Mutating a nanobody against a Streptomyces pentapeptide repeat protein

The target is a pentapeptide repeat-containing protein from an unclassified Streptomyces, possibly one domain of it: MPGADLYRAHLEAAVLDEADLTGASLVKAELDGASLRGARLDGADFGSVEMYDVDAREASLDAVDLRGADLSDASVAQTFMQVVLDDRTVVDGLTGTVFGPAVVVDAEGRRELSGADLESWLNSKGAKVRVLSS

The starting nanobody, numbered sequentially like the target: QVQLVESGGGSAQPGGSLRLSCAVSGSGFYILTMGWFRQAPGKQRELVARIFSSDGGTNYADSVKGRFTISRDNGWNTVYLQSNSLKPEDSAVYYCNVIVVDVDTDKIYKYWGQGTQVTVSS

Predicted structure:
């Protein structure tokens, strides 16, 4: 399913484990409760996606656009999170471990955050993550 | 448009060294991450080393720590991999990888080089 057009798709509780969603458009998709374990999401556009309580452990998220996404209570593990975030991105309850860096775009402009800076930004917004250095 | 040009691959004896280079060209973006991955026949592509523009931090695969060093020029136009104490298991196609951010849209993109073969005799 590389490059799939899933704009506003209704995928609540879907099992998408190991799915190839590389480059997919998931803008405004509804993925609450979905399982994405081991899914490949590199380059996907997750703008304004609803991902409450999603299991994304071992998913690949390199170059994912997460502006406006709702990741409340989602789970990650050793996930590369080289993503774009903004003030609309909701990370309350996001748990697990990630690698940066990430880009935050907000009223303060565009900032590259890594390591402790990225960890502090995420956790100040309600996440419970560690940002791994290696 | 981002273009990557790799060089420096080739053959080496065990214990030898090679220096890989990747020139990054284009406009309208800035570099977030540069790195090197490798893929041996029948294996998955694996991380070798990454370097981050945000703080200069690095990340190495355990199999290459102490033997390989990633570096870059001051302008972030070229990333290097100094590969010392080479072993036959280091034989693979090595791929340059960059993560970039478009300065106008803030979209983030991942680009790969075409690969350069490294062969270490057994």
């Amino acid at each position: 399913m590389p490059g799939a057009d899933l704009y506003r798709a209704h995928l609540e509780a879907a099992v998408l484990d190991e799915a190839d969603l590389t480059g997919a458009s998931l803008v405004k998709a509804e993925l609450d409760g979905a399982s994405l374990r081991g899914a490949r999401l590199d380059g996907a556009d997750f703008g304004s996606v609803e991902m409450y309580d999603v299991d994304a452990r071992e998913a690949s998220l390199d170059a994912v656009d997460l502006r406006g996404a709702d990741l409340s209570d989602a789970s990650v593990a050793q996930t590369f999170m080289q993503v774009v975030l903004d003030d609309r991105t909701v990370v309350d309850g996001l748990t697990g471990t990630v690698f940066g860096p990430a880009v935050v775009v907000d009223a303060e402009g565009r900032r590259e955050l890594s390591g402790a800076d990225l960890e502090s930004w995420l956790n100040s917004k309600g996440a419970k993550v560690r940002v791994l250095s290696s | 448009q981002v273009q990557l040009v790799e060089s420096g691959g080739g053959s080496a004896q065990p214990g030898g060294s090679l220096r890989l280079s990747c020139a990054v060209s284009g406009s309208g973006f800035y570099i977030l991450t540069m790195g090197w991955f490798r893929q041996a026949p029948g294996k998955q592509r694996e991380l070798v080393a990454r370097i981050f523009s945000s703080d200069g931090g690095t990340n190495y695969a355990d199999s290459v720590k102490g033997r390989f060093t990633i570096s870059r020029d001051n302008g972030w136009n070229t990333v290097y991999l100094q590969s010392n104490s080479l072993k036959p298991e280091d034989s693979a196609v090595y791929y340059c990888n960059v993560i970039v951010v478009d300065v106008d849209t803030d979209k983030i993109y991942k680009y790969w080089g075409q690969g350069t073969q490294v062969t270490v005799s057994s």

Every structure and binding effect described here is predicted by computation, not measured.

Binder Leu32, in CDR1, rests against target Pro101, Val103 and Glu112. Is complex formation predicted to be favoured or disfavoured by p.Leu32Lys? Strongly disfavoured, and no reliable pose emerges. Lysine could pair with the glutamate, but probably pays heavily for placing a charge against proline and valine.

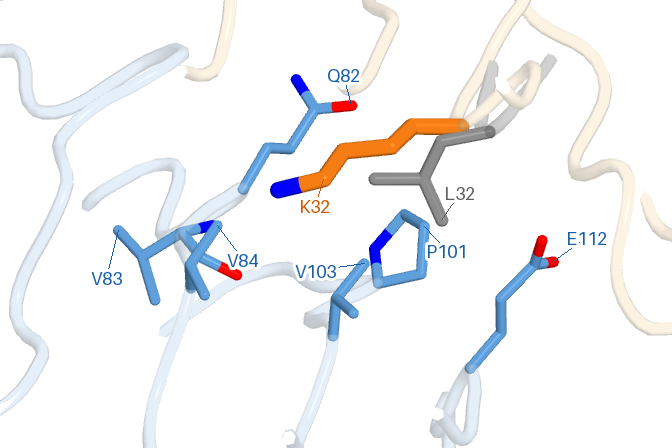
p.Leu32Lys overlaid on the starting pose near target Pro101, Val103 and Glu112, with the old side chain gray, the new orange and target residues blue. These views use one predicted model apiece and draw its polar contacts as dashes; the text goes by what most predictions agree on, which may be fewer bonds.

Binder Asp106, in CDR3, touches target Val105 and forms a salt bridge with target Arg110. Does p.Asp106Asn bring stronger predicted binding than the incumbent, still the starting design? No, it weakens greatly, leaving the pose uncertain. Asparagine is similar in size but neutral, so the charge seems essential.

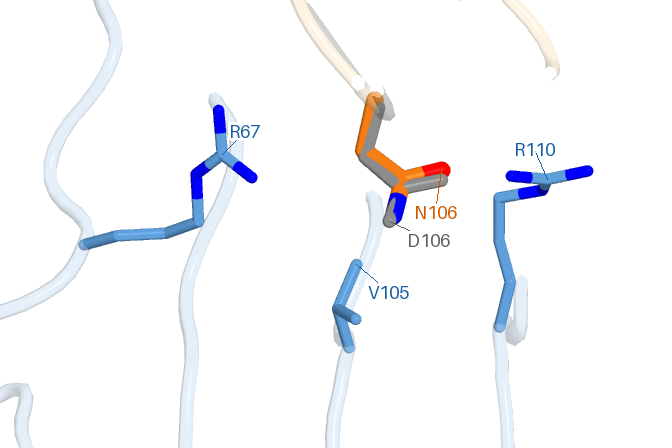
p.Asp106Asn overlaid on the starting pose near target Val105 and Arg110.

In CDR1, binder Tyr30 lies against target Arg110 and Glu112, hydrogen bonding to the arginine, and binder Thr33 hydrogen bonds to target Gln82. CDR3's Tyr109 grazes target Ala63. What are p.Tyr30Arg, p.Thr33Ile and p.Tyr109Asp together likely to do to binding? Likely diminish it sharply; the complex cannot be placed with confidence. Repulsion between the arginines or loss of the threonine hydroxyl could be responsible.

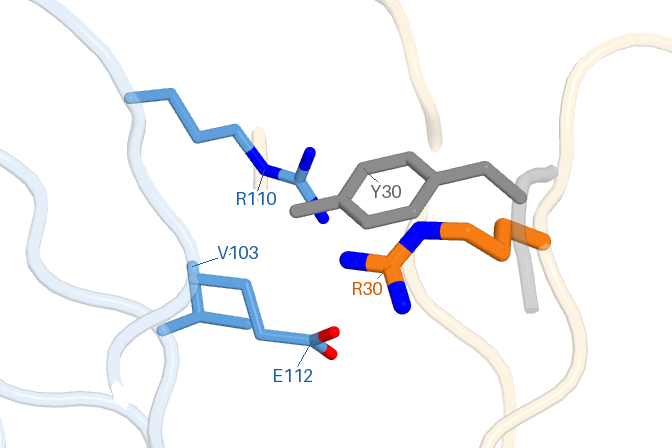
p.Tyr30Arg near target Val103, Arg110 and Glu112.

The next mutant again alters Thr33, the partner of target Gln82, plus two CDR3 residues: Asp104, which has no lasting contact, and Lys110, which forms salt bridges with target Asp42 and Asp62. Weaker or stronger in the model: the binder with p.Thr33Ala, p.Asp104Glu and p.Lys110Asn? Much weaker, without a dependable pose. Several polar links are removed at once, so no single mutation can be blamed.

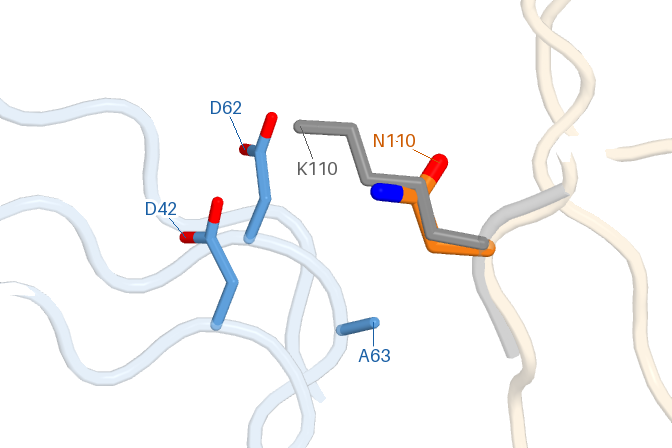
p.Lys110Asn overlaid on the starting pose near target Asp42, Asp62 and Ala63.

Binder Tyr30 offers target Arg110 both a ring and a hydrogen bond. Is the modelled complex favoured or disfavoured by p.Tyr30Phe? Favoured, and this mutant becomes the incumbent. Phenylalanine keeps contact with target Arg110 and Glu112 and adds Val103, while binder Ile108 gains target Val64. A nonpolar ring apparently serves better than the hydrogen bond did.

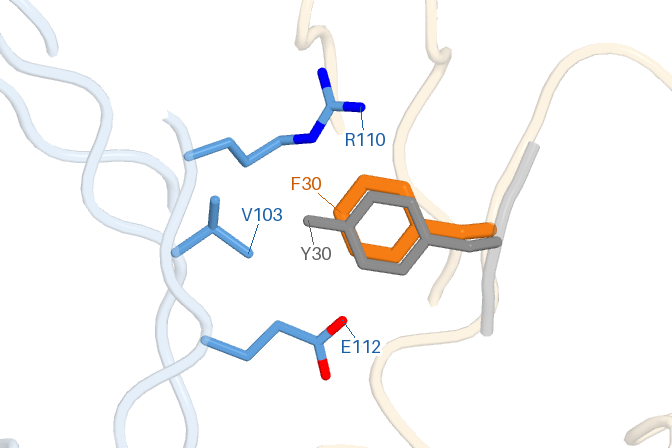
p.Tyr30Phe near target Val103, Arg110 and Glu112.

Binder Arg50, in CDR2, hydrogen bonds to target Gln82 and the backbone of target Gly100. Does p.Arg50Lys strengthen computed binding over the incumbent's? No, binding weakens. Lysine finds a salt bridge with target Asp62 and touches Phe80, but loses both hydrogen bonds. Arginine's broad, multi-donor tip probably matters beyond its charge.

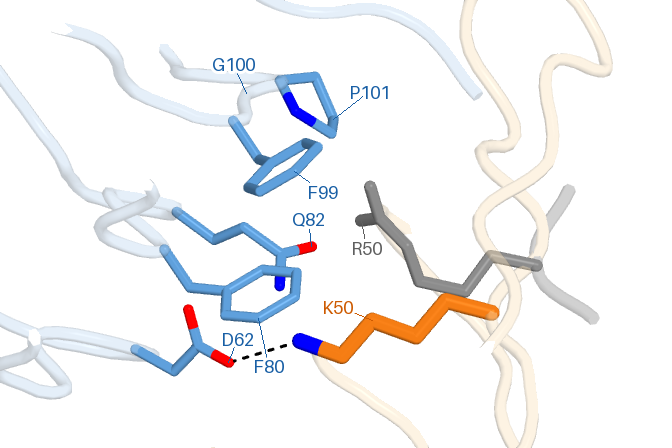
p.Arg50Lys near target Asp62, Phe80, Gln82 and Gly100.

Binder Ile108, in CDR3, sits against target Ala63, Val64, Val83 and Val84. What is p.Ile108Pro expected to do to binding? Enhance it, so the mutation is kept. Proline trades target Val83 for Asp65, while binder Leu32 and Thr33 settle against target Gln82 and binder Asn59 against target Phe99. The ring may stiffen CDR3 in a shape that seats the other loops better.

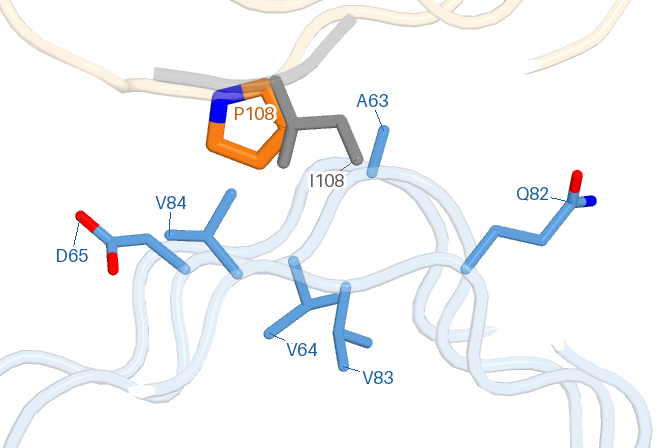
p.Ile108Pro near target Ala63, Val64, Asp65, Val83 and Val84.

Binder Leu32 now touches target Gln82, Pro101, Ala102, Val103 and Glu112. In CDR2, Phe52 meets target Pro101, and Asn59 meets target Phe99 and Ser134. Weaker or stronger by prediction: the binder with p.Leu32Pro, p.Phe52Met and p.Asn59Gln? Far weaker, with no trustworthy pose. Losing the well-connected leucine is a plausible cause, though the mutations are not separated.

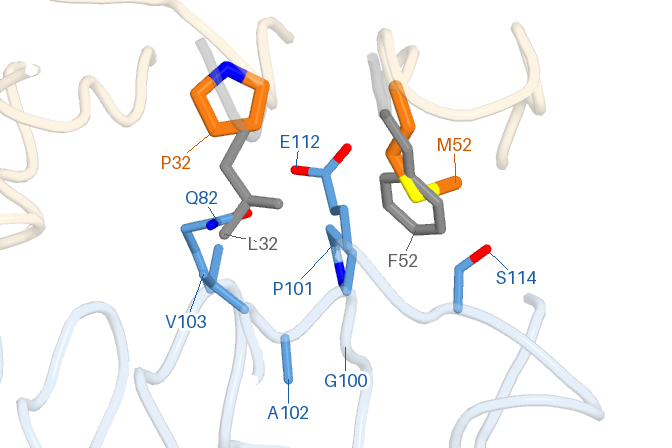
p.Leu32Pro and p.Phe52Met near target Gln82, Pro101, Val103 and Glu112.

With Pro108 in place, binder Arg50 touches target Phe80 besides bonding to Gln82 and Gly100. Is complex formation predicted to be favoured or disfavoured by p.Arg50Lys in this setting? Disfavoured. Lysine reaches target Asp62 and this time keeps the Gln82 bond, though binder Thr33 loses its own. Both lysine mutants lack the bond to the target Gly100 backbone, suggesting that it matters.

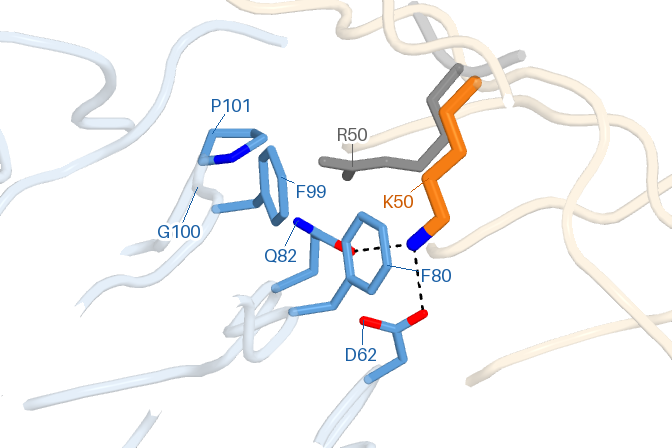
p.Arg50Lys near target Asp62, Phe80, Gln82 and Gly100.

Binder Leu32 covers the target patch around Pro101, and binder Val103, in CDR3, hydrogen bonds through its backbone to target Arg110. Do p.Leu32Pro and p.Val103Ser bring stronger modelled binding than the incumbent? No, it weakens greatly. Serine preserves the backbone bond, but proline holds only target Val103 and Glu112, and binder Thr33, Leu47 and Asn59 also lose contacts. Proline is the likelier culprit, being shorter than leucine and liable to distort CDR1.

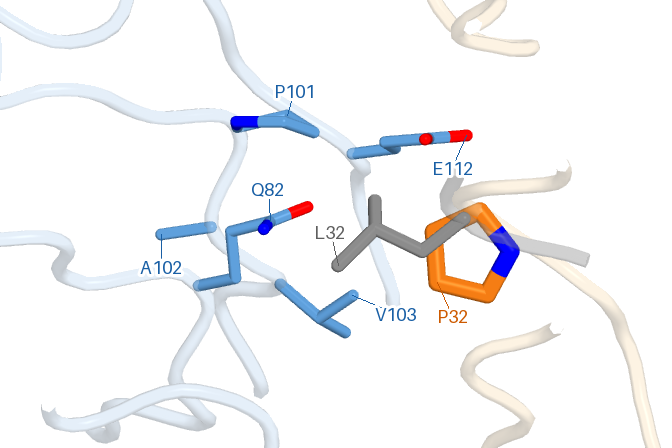
p.Leu32Pro near target Gln82, Pro101, Ala102, Val103 and Glu112.

Binder Phe52 leans on target Pro101, binder Val103 bonds to target Arg110, and binder Lys110 pairs with target Asp42 and Asp62. What are p.Phe52Val, p.Val103Glu and p.Lys110Gln likely to do to binding? Likely enhance it, and all three carry forward. Valine still meets the proline, glutamate keeps the backbone bond, and glutamine only brushes the aspartates. Binder Ser54 takes over Ser53's hydrogen bond to target Glu112. The contacts do not explain the gain, but the lysine's salt bridges appear dispensable here.

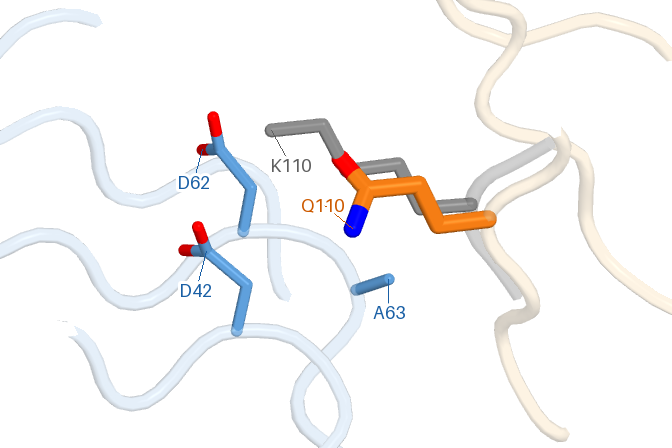
p.Lys110Gln near target Asp42, Asp62 and Ala63.

Binder Thr33 hydrogen bonds to target Gln82 and fits against both it and Pro101. Weaker or stronger in the model: the binder with p.Thr33Asn? Weaker. Asparagine maintains the bond but loses the proline, probably because it lacks threonine's methyl group.

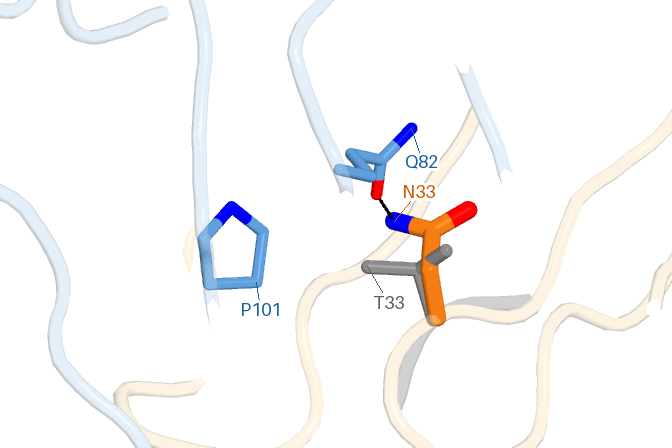
p.Thr33Asn near target Gln82 and Pro101.

Binder Asn59 adjoins target Phe99 and Ser134, while binder Glu103 holds target Arg110 by a backbone bond. Is the computed complex favoured or disfavoured by p.Asn59Leu with p.Glu103Tyr? Favoured, making this mutant the incumbent. Leucine adds target Phe80, which binder Arg50 releases, and tyrosine lies against target Arg110 while retaining the bond. Leucine suits aromatic neighbours and a ring can shelter arginine, so either or both may help.

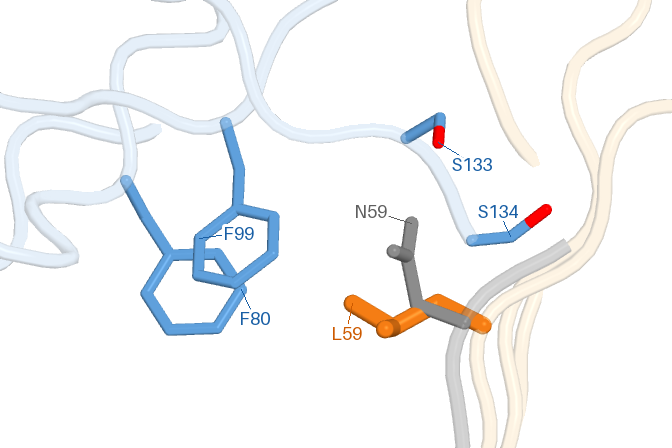
p.Asn59Leu near target Phe80, Phe99 and Ser134.

Binder Thr33 still spans target Gln82 and Pro101. Does p.Thr33Asn strengthen predicted binding over this incumbent's? No, binding weakens. Again the Gln82 bond survives and the Pro101 contact goes, and binder Thr58 also loses its backbone bond to target Ser134. The repeated loss supports a role for threonine's nonpolar side.

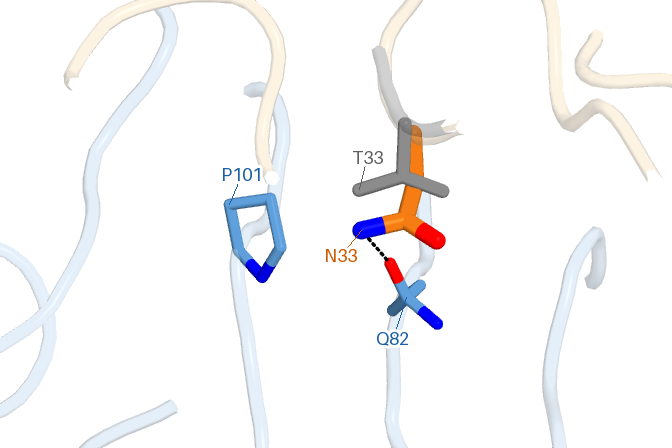
p.Thr33Asn beside target Gln82 and Pro101.

Binder Phe30 touches target Val103 and Arg110, CDR2's Thr58 bonds through its backbone to target Ser134, and binder Pro108 covers target Ala63, Val64, Asp65 and Val84. What are p.Phe30Val, p.Thr58Ile and p.Pro108Ile expected to do to binding? Diminish it. Val30 only skims target Glu112, Ile58 makes no stable contact, and Ile108 swaps target Asp65 back for Val83. Each could contribute, and the last undoes an earlier gain.

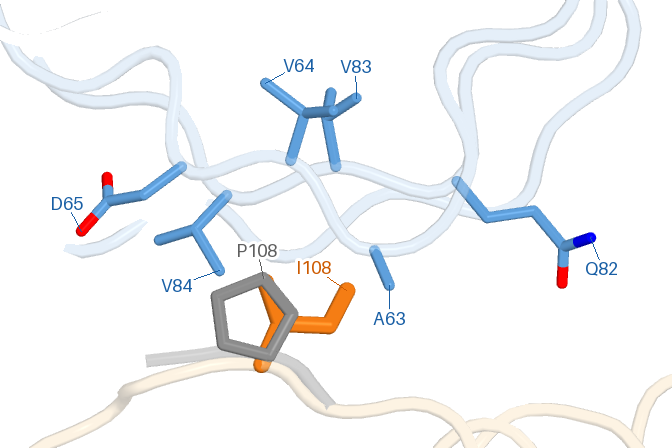
p.Pro108Ile near target Ala63, Val64, Asp65, Val83 and Val84.

Binder Val101, in CDR3, is just within reach of target Val84, Val103 and Arg110. Weaker or stronger by prediction: the binder with p.Val101Ile? Neither; it is about level, and the incumbent stays. Isoleucine meets target Val103 more fully, but one extra carbon seems to add little.

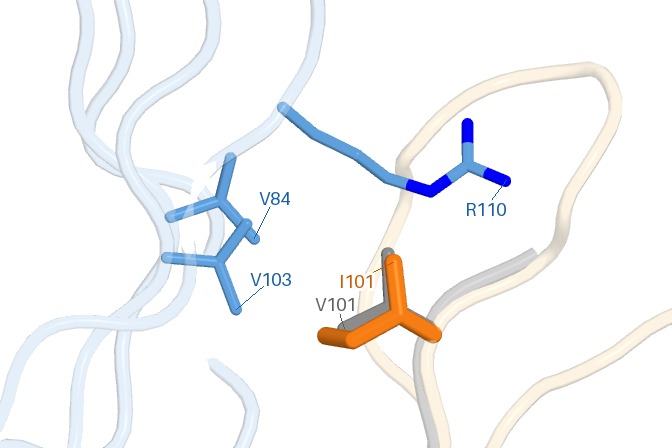
p.Val101Ile near target Val84, Val103 and Arg110.

The best design carries p.Tyr30Phe, p.Phe52Val, p.Asn59Leu, p.Val103Tyr, p.Ile108Pro and p.Lys110Gln. It is predicted to bind far better than the start, with a confidently modelled interface: QVQLVESGGGSAQPGGSLRLSCAVSGSGFFILTMGWFRQAPGKQRELVARIVSSDGGTLYADSVKGRFTISRDNGWNTVYLQSNSLKPEDSAVYYCNVIVVDYDTDKPYQYWGQGTQVTVSS

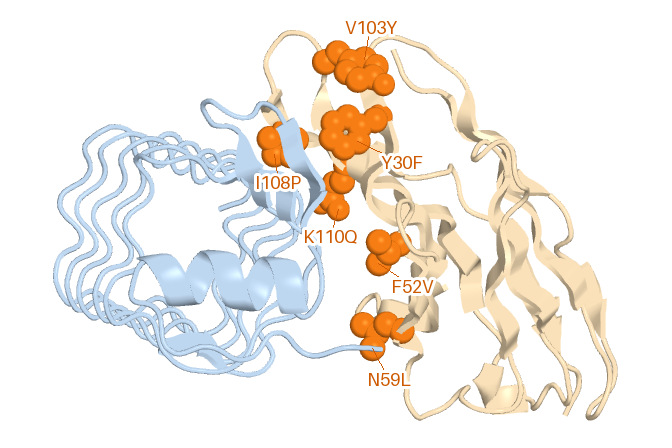
The final complex, target pale blue and binder pale orange, with side chains that differ from the start as orange spheres.

Against this target, the predictions favour nonpolar cover held by a few precise polar links. In CDR1, they favour phenylalanine at 30 against target Val103 and Arg110, leucine at 32 over target Pro101 and Val103, and threonine at 33 to meet both target Gln82 and Pro101. In CDR2, arginine at 50 reaches the target Gly100 backbone. In CDR3, aspartate at 106 pairs with target Arg110, and proline at 108 fits the patch around target Ala63 and Val84. Valine at binder position 52, leucine at 59 and tyrosine at 103 also fit, though each arrived with other mutations.

The predictions disfavour lysine at binder position 32, and probably proline there too, along with asparagine at 33 or 106 and lysine at 50. Salt bridges deserve individual judgement: the one to target Arg110 appears crucial, whereas the best design does without those to target Asp42 and Asp62.